Substitutions in a minibinder against a polymerase beta nucleotidyltransferase domain

The target is a polymerase beta nucleotidyltransferase domain-containing protein from Bacillota.

Target sequence: MAATGELEKHKKEKLFALFRNNNILAVYLFGSRADGTAFADSDYDFGILLRETPALEKASSIMMEIQDEAAKILNCKIDVVVLNTATIEQKFLIISRGLLLFSEDDNLRTDFEDVTIRDYLDFKPFLDAYRRDVREAIKAGEFYA

Starting minibinder: MRREKRHRRLLALLKQAGLIDEEEFEFFSKLFKRNPDLFRRIVGALVEKSGSPTIARQYAALE

Structure prediction before any mutation:
Amino acid sequence: MAATGELEKHKKEKLFALFRNNNILAVYLFGSRADGTAFADSDYDFGILLRETPALEKASSIMMEIQDEAAKILNCKIDVVVLNTATIEQKFLIISRGLLLFSEDDNLRTDFEDVTIRDYLDFKPFLDAYRRDVREAIKAGEFYA
Amino acid sequence: MRREKRHRRLLALLKQAGLIDEEEFEFFSKLFKRNPDLFRRIVGALVEKSGSPTIARQYAALE
Repeated sequence: MAATGELEKHKKEKLFALFRNNNILAVYLFGSRADGTAFADSDYDFGILLRETPALEKASSIMMEIQDEAAKILNCKIDVVVLNTATIEQKFLIISRGLLLFSEDDNLRTDFEDVTIRDYLDFKPFLDAYRRDVREAIKAGEFYA
Repeated sequence: MRREKRHRRLLALLKQAGLIDEEEFEFFSKLFKRNPDLFRRIVGALVEKSGSPTIARQYAALE
């Protein structure tokens, strides 16, 4: 795949070591580098999945470590989303539209994906109805008094 | 080729049933090739929510 197939082997090895050293369960590449619209200097967007939802301070520390160290490896800005606490729509979009870059335990990862799929599909009718209502309000015009 | 037609037929039924829209139809059509396992897990969940024997038969035929 373009994202992993174009990275130099030694850069990939450094990234994977970084992920293992931070006990990351899985990493998804998403955004422009995953959908093929990236330029050479585009950000890398990583969705990281941790084995357990971390305390806020630890989550911040892990995010900063990954952003800083991966930026050195890739010579690009890195944006990180912690999937454990992301919105249900963001979780679904990242797992479905992103590319799996790293996985330490496929069973735990696919368990997370299956829960996300179920939760998103349960939520989807309400999201679709809300978006429809917003579109209808826009078409009808709105006036502020 | 025949598997691709079966996948698109299933997705068309899901769209007709109102479970997915046109953008989602196109996305899932591409997902089948990129990540067949994820496709089956997402579409399987959609089939279950449909409650339709016709849709369930089309899904089972993807074996």

Every structure and binding outcome here comes from prediction, and none has been measured.

What happens with aspartate in place of the binder's Phe27, which rests against the target's Ser96 and Arg97? The result is a better predicted binder and becomes the working design. Asp27 forms a salt bridge with Arg97, while elsewhere the binder's Phe28 meets the target's Phe92 and its Glu24 hydrogen-bonds to Tyr120. An acid probably complements the positive arginine better than an aromatic ring does.

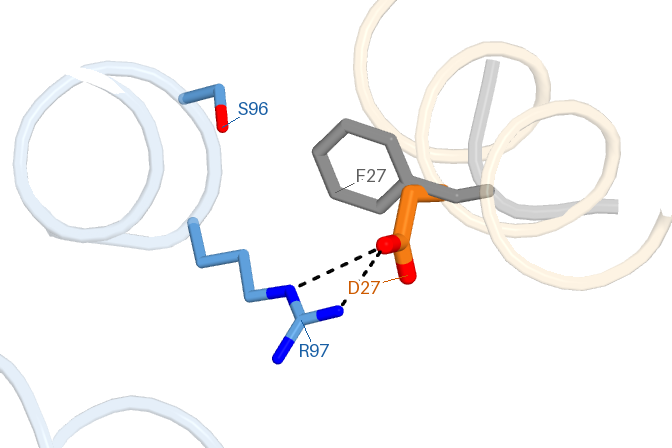
Aspartate in place of Phe27, with the old side chain gray, the new one orange and the target's Ser96 and Arg97 blue. Only one of the repeated predictions is pictured each time, with dashes for its possible hydrogen bonds; the discussion ignores those that don't recur across predictions.

How does the binder fare with histidine in place of Arg41 and glutamate in place of Ile42? Arg41 forms salt bridges with the target's Glu113 and Asp114 and hydrogen-bonds to the Thr110 backbone, while Ile42 lies against Phe92 and Ile117. The pair brings a large predicted loss and is dropped. No reliable bound arrangement emerges. Histidine is short and mostly neutral, and glutamate brings charge to a hydrophobic patch, so either or both could be responsible.

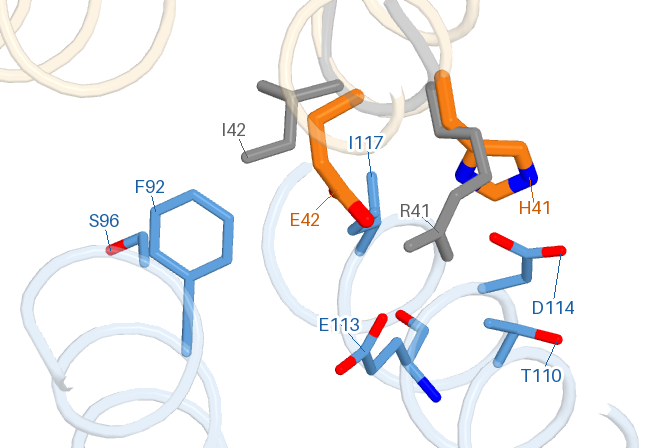
Histidine and glutamate in place of Arg41 and Ile42, laid onto the earlier design's pose beside the target's Phe92, Thr110, Glu113, Asp114 and Ile117.

What about lysine in place of Leu46, a binder residue in contact with the target's Leu121? This variant ranks far worse, so leucine stays. Lys46 still reaches Leu121, but the binder's Glu24 loses its links to Tyr120 and Lys124. A positive charge is probably unwelcome beside a hydrophobic residue and close to the target's own Lys124.

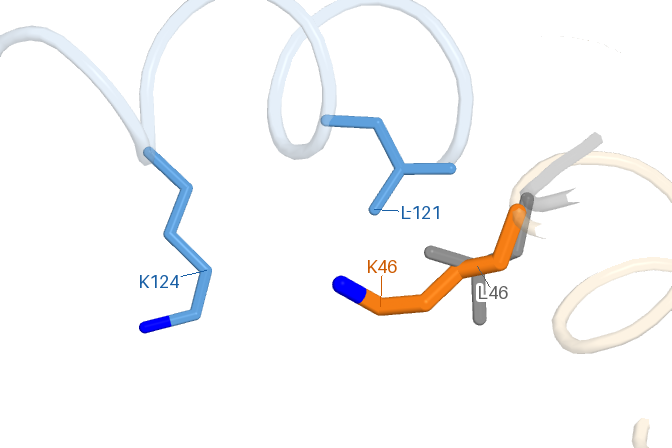
Lysine in place of Leu46, with the target's Leu121 and Lys124.

What comes of isoleucine in place of Ala45, which only grazes the target's Ile117 and Leu121? The substitution is predicted to be advantageous and joins Asp27 in the working design. Ile45 fits against Ile117, Arg118 and Leu121, and the binder's Glu48 gains a salt bridge with Arg118, although Glu24 gives up its hydrogen bond to Tyr120. The larger hydrophobic side chain seems to fill space that alanine leaves empty.

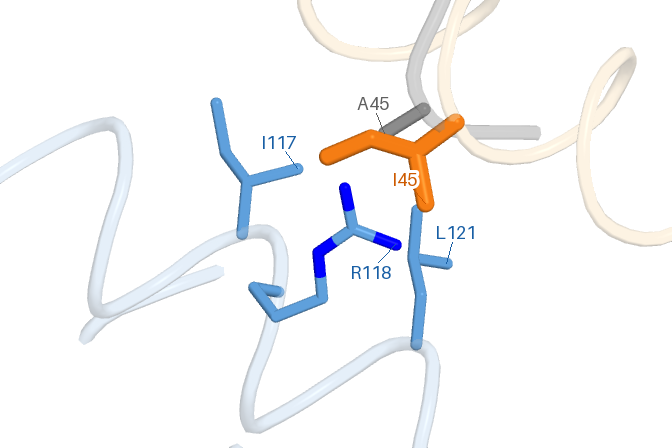
Isoleucine in place of Ala45, with the target's Ile117, Arg118 and Leu121.

How does arginine do in place of Lys49, which touches the target's Leu121 and forms a salt bridge with Asp122? It ranks worse and is set aside. Arg49 keeps the salt bridge and hydrogen-bonds to the Leu121 backbone, but sits near the positive Arg118. The binder's Glu48 loses its pairing with Arg118, and Leu19 its backbone hydrogen bond to Lys124. The bulkier charged group may fit this spot less well.

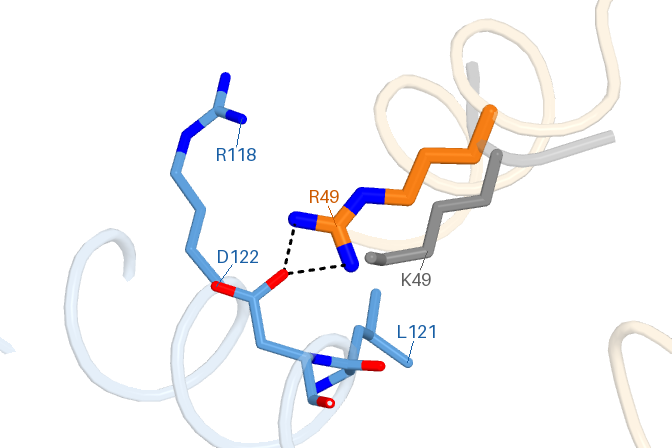
Arginine in place of Lys49, with the target's Arg118, Leu121 and Asp122.

What if leucine stands in place of Glu24, the binder's salt-bridge partner for the target's Lys124? This is a poorer predicted binder, and glutamate is retained. Leu24 contacts Phe92 and Lys124, and the binder's Asp21 takes over the salt bridge, at the price of lying near the target's negative Asp128. Hydrophobic contacts of the binder's Ile42 and Ile45 also slip, as does the Leu19 hydrogen bond. The new packing apparently cannot replace the original charge pair.

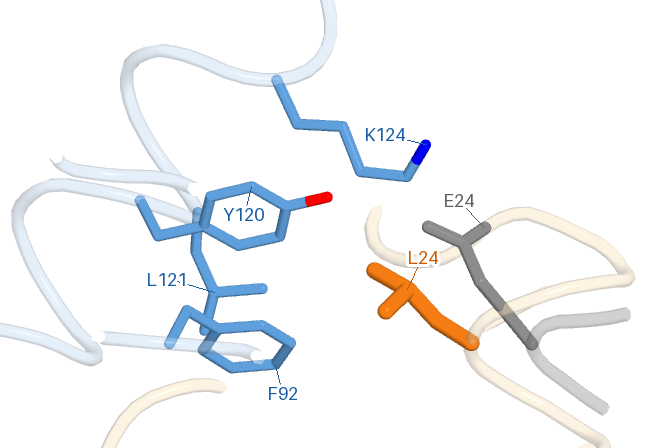
Leucine in place of Glu24, with the target's Phe92, Tyr120, Leu121 and Lys124.

And glutamine in place of Glu24, at that same salt bridge with Lys124? The outcome is a predicted loss, leaving the working design unchanged. Gln24 touches Lys124, but the binder's Asp21 again supplies the salt bridge from near the target's Asp128, and Leu19 again loses its hydrogen bond. Since glutamine is nearly glutamate's shape, the negative charge is probably what matters.

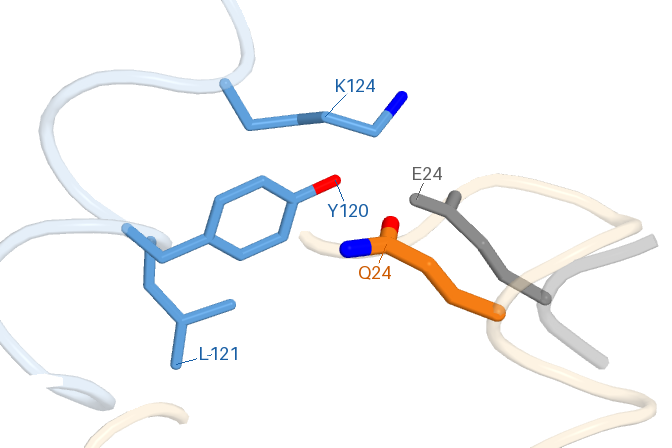
Glutamine in place of Glu24, with the target's Tyr120, Leu121 and Lys124.

What does aspartate do in place of Ile45, which nestles against the target's Ile117, Arg118 and Leu121? It is predicted to be highly damaging and is discarded. Asp45 reaches only Leu121, and the salt bridge from the binder's Glu48 to Arg118 disappears. Despite the nearby arginine, this site seems to call for hydrophobic bulk, consistent with isoleucine's advantage over alanine.

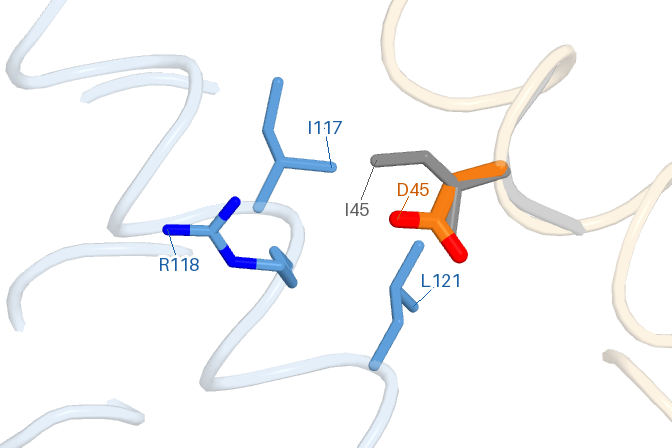
Aspartate in place of Ile45, with the target's Ile117, Arg118 and Leu121.

What follows from glutamate in place of Thr54, a residue in the binder's fourth helix with no consistent target contact? The design ranks about the same, and the substitution is not carried forward. Glu54 also stays clear of the target, which probably explains why the added charge matters so little.

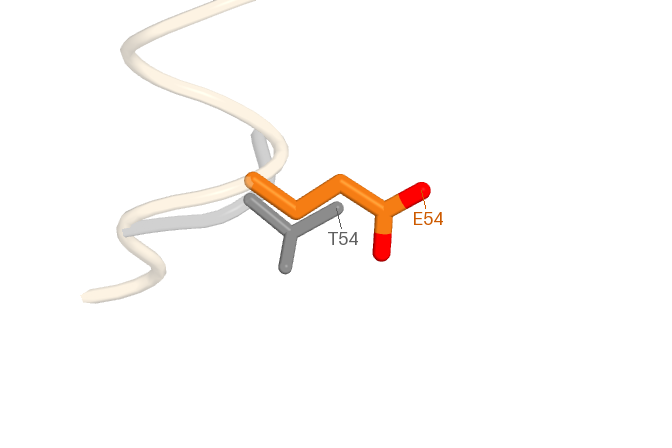
Glutamate in place of Thr54, with no target residue near enough to draw.

How about glycine in place of Lys30, which sits in the binder's second helix without a lasting hold on the target? It is predicted to be tolerated, with no real change, and lysine stays. Gly30 makes no steady contact either. Glycine tends to loosen helices, but no such cost shows here.

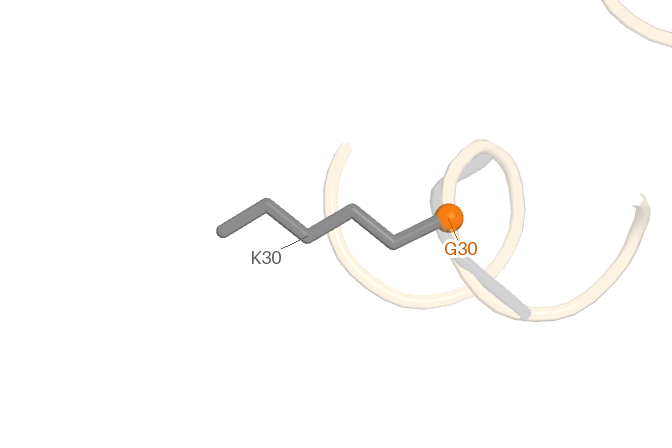
Glycine in place of Lys30, with no target residue near enough to draw.

What is the effect of tyrosine in place of Asp27, which lies against the target's Arg97 and forms a salt bridge with it? The variant is a much poorer predicted binder and is not kept. Tyr27 touches Ser96 and Arg97 and hydrogen-bonds to the Ser96 backbone. However, the binder's Phe28, Arg34 and Leu38 lose contact with Phe92, Leu99 and Ile95, respectively. As with phenylalanine, the ring offers no negative charge, and its bulk may displace its neighbors.

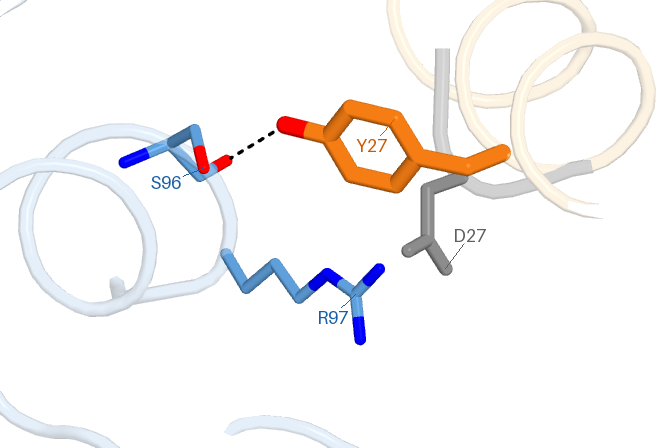
Tyrosine in place of Asp27, with the target's Ser96 and Arg97.

What happens with aspartate in place of Ile20, a binder loop residue that just brushes the target's Lys124? A large predicted loss follows, so isoleucine remains. Asp20 finds no steady partner, and the interface shifts: the binder's Leu19 loses its hydrogen bond to Lys124 and Glu23 its salt bridge with Arg97, while Leu31 and Leu38 meet Ser96. Ile20 may support the loop or the binder's core, since its own target contact is too slight to explain the result.

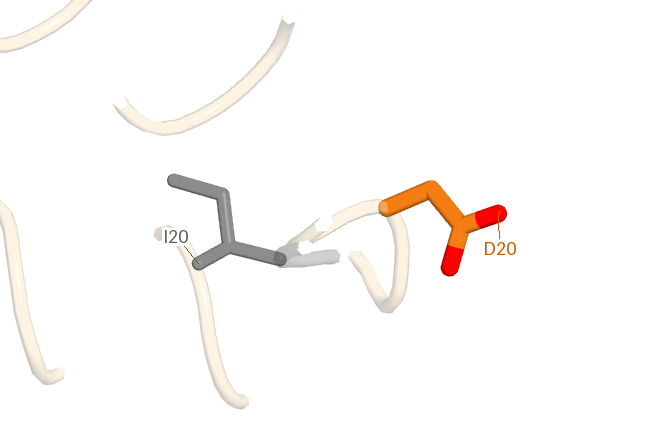
Aspartate in place of Ile20, with the old binder laid onto the new pose and no target residue near enough to draw.

How does lysine fare in place of Arg34, which hydrogen-bonds to the target's backbone at Ser96 and Gly98 and rests on Arg97 and Leu99? It ranks worse and is dropped. Lys34 bonds to the backbone at Ser96 and Arg97 and still touches Leu99, but no longer bonds to Gly98 or packs along Arg97. With the charge unchanged, arginine's broad, flat tip probably just suits this stretch better.

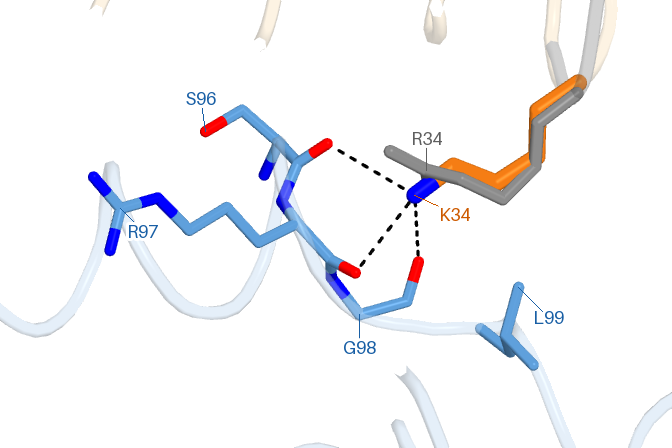
Lysine in place of Arg34, with the target's Ser96, Arg97, Gly98 and Leu99.

What about glutamate in place of both Ala12 and Asp27? Ala12, in the binder's first helix, has no regular target contact, while Asp27 touches the target's Arg97 and forms a salt bridge with it. Together they give a predicted gain, and both enter the working design alongside Ile45. Glu12 remains off the interface, and Glu27 rests against Arg97 without a steady salt bridge. The contacts do not explain the gain, and neither substitution can be credited alone.

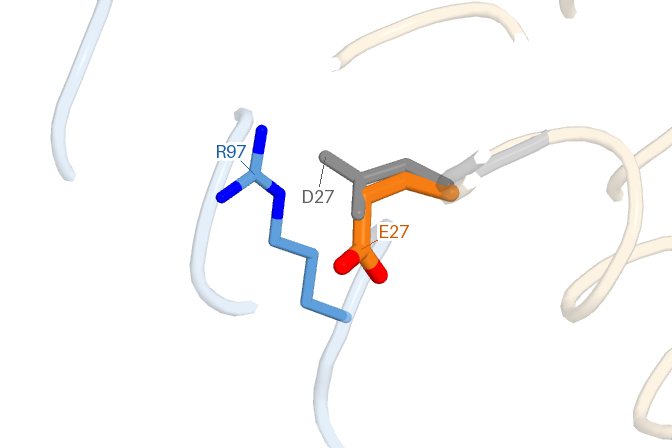
Glutamate in place of Asp27, with the target's Arg97.

On this new background, what does glycine do in place of Lys30, which still has no steady target contact? This time it is predicted to be damaging, and lysine is retained. Gly30 stays off the target, the binder's Glu27 gains a salt bridge with Arg97, and Lys49 loses some contact with Asp122. These shifts offer no clear explanation. Helix loosening is possible, but the earlier neutral round suggests that any cost depends on the surrounding sequence.

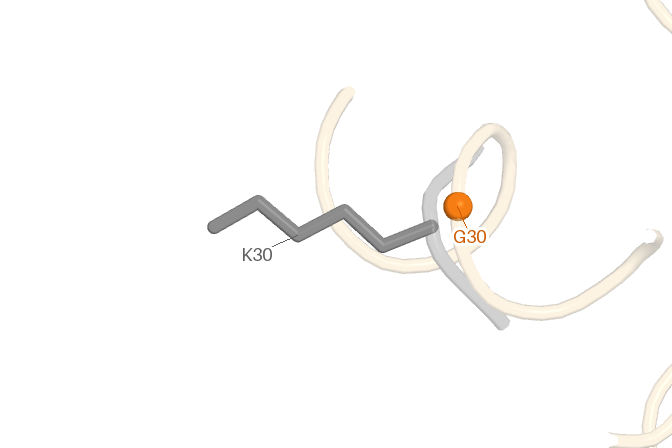
Glycine in place of Lys30, with no target residue near enough to draw.

What comes of serine in place of Asp21 together with arginine in place of Lys49? The binder's Asp21 has no steady target partner, while Lys49, near the positive Arg118, touches Leu121 and forms a salt bridge with Asp122. The combination ranks worse, and neither is kept. Ser21 makes no lasting contact, and Arg49 retains the packing and salt bridge while adding a hydrogen bond to the Leu121 backbone. Nothing in these contacts accounts for the loss, though arginine here also ranked worse before.

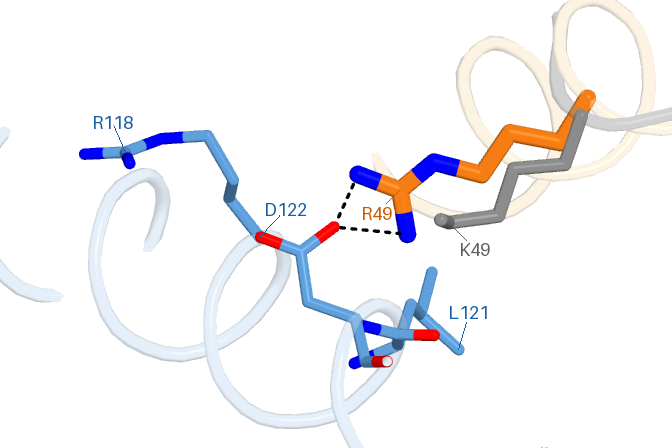
Arginine in place of Lys49, with the target's Arg118, Leu121 and Asp122.

And what of arginine in place of Lys49 alone, where lysine leans on the target's Leu121 and pairs with Asp122? It makes a far poorer predicted binder and is set aside. Arg49 keeps the salt bridge and stays near Arg118, but no longer packs against Leu121 or Asp122. Its contacts vary between rounds while the direction of the outcome holds, suggesting that the slimmer lysine fits better.

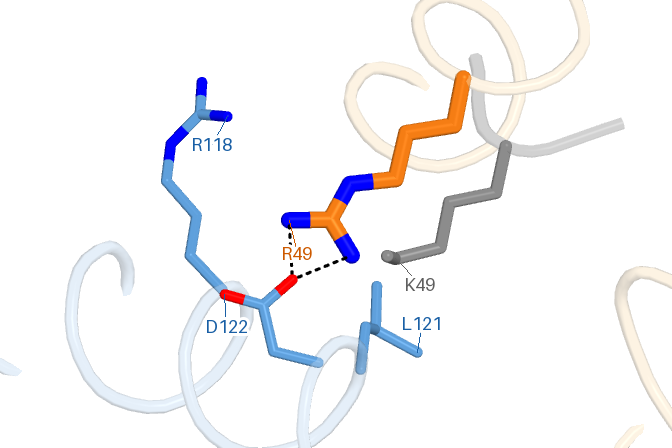
Arginine in place of Lys49 on its own, with the target's Arg118, Leu121 and Asp122.

How does the current working design take leucine in place of Glu24, which still forms a salt bridge with the target's Lys124? The predicted loss is large, and glutamate stays. Leu24 merely touches Lys124. The binder's Asp21 and Glu23 pair with that lysine instead, with Asp21 near the negative Asp128 and Glu23 abandoning Arg97, while Ile42 loses contact with Phe92. An acid at position 24 probably lets its neighbors keep their own partners.

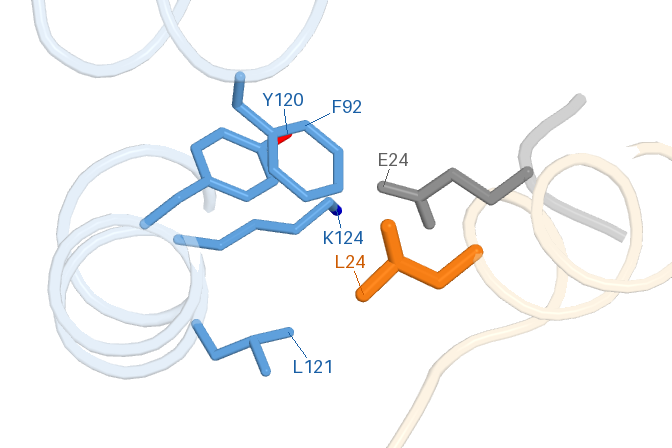
Leucine in place of Glu24, with the target's Phe92, Tyr120, Leu121 and Lys124.

The best design overall is the one from round 14, with glutamate in place of Ala12, glutamate in place of Phe27 and isoleucine in place of Ala45. It is a far better predicted binder than the starting design, and its interface is modelled with confidence.

Final minibinder: MRREKRHRRLLELLKQAGLIDEEEFEEFSKLFKRNPDLFRRIVGILVEKSGSPTIARQYAALE

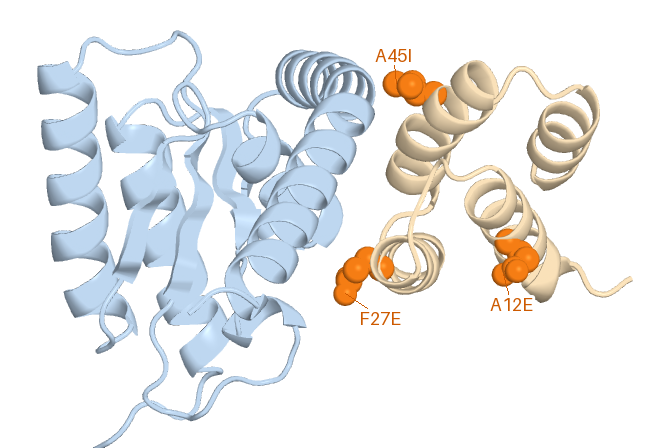
The whole final complex, with the target pale blue, the binder pale orange and the side chains that differ from the start as orange spheres.

What does this target want from a binder? The predictions favor hydrophobic side chains over its Phe92, Ile95, Ile117 and Leu121, supplied by the binder's Phe28, Leu38, Ile42, Ile45 and Leu46. Position 45 does better with isoleucine than with alanine, and the charges tried at 45 and 46 bring large predicted losses.

Around that patch, they favor complementary charges. The binder's Glu24 pairs with Lys124, and an acid at 27 joins Glu23 beside Arg97. Glu48 pairs with Arg118, Lys49 with Asp122, and Arg41 with Glu113 and Asp114, although Glu23 and Glu48 are untested and Arg41 is changed only together with Ile42. Shape counts as well as charge, with arginine preferred at 34, along the target's Ser96 to Leu99, and lysine at 49.

The predictions argue against an aromatic ring at 27, a neutral side chain at 24, and exchanging lysine and arginine at 34 or 49. They also favor keeping Ile20 and, less consistently, avoiding glycine at 30, even though these binder positions make little or no contact with the target.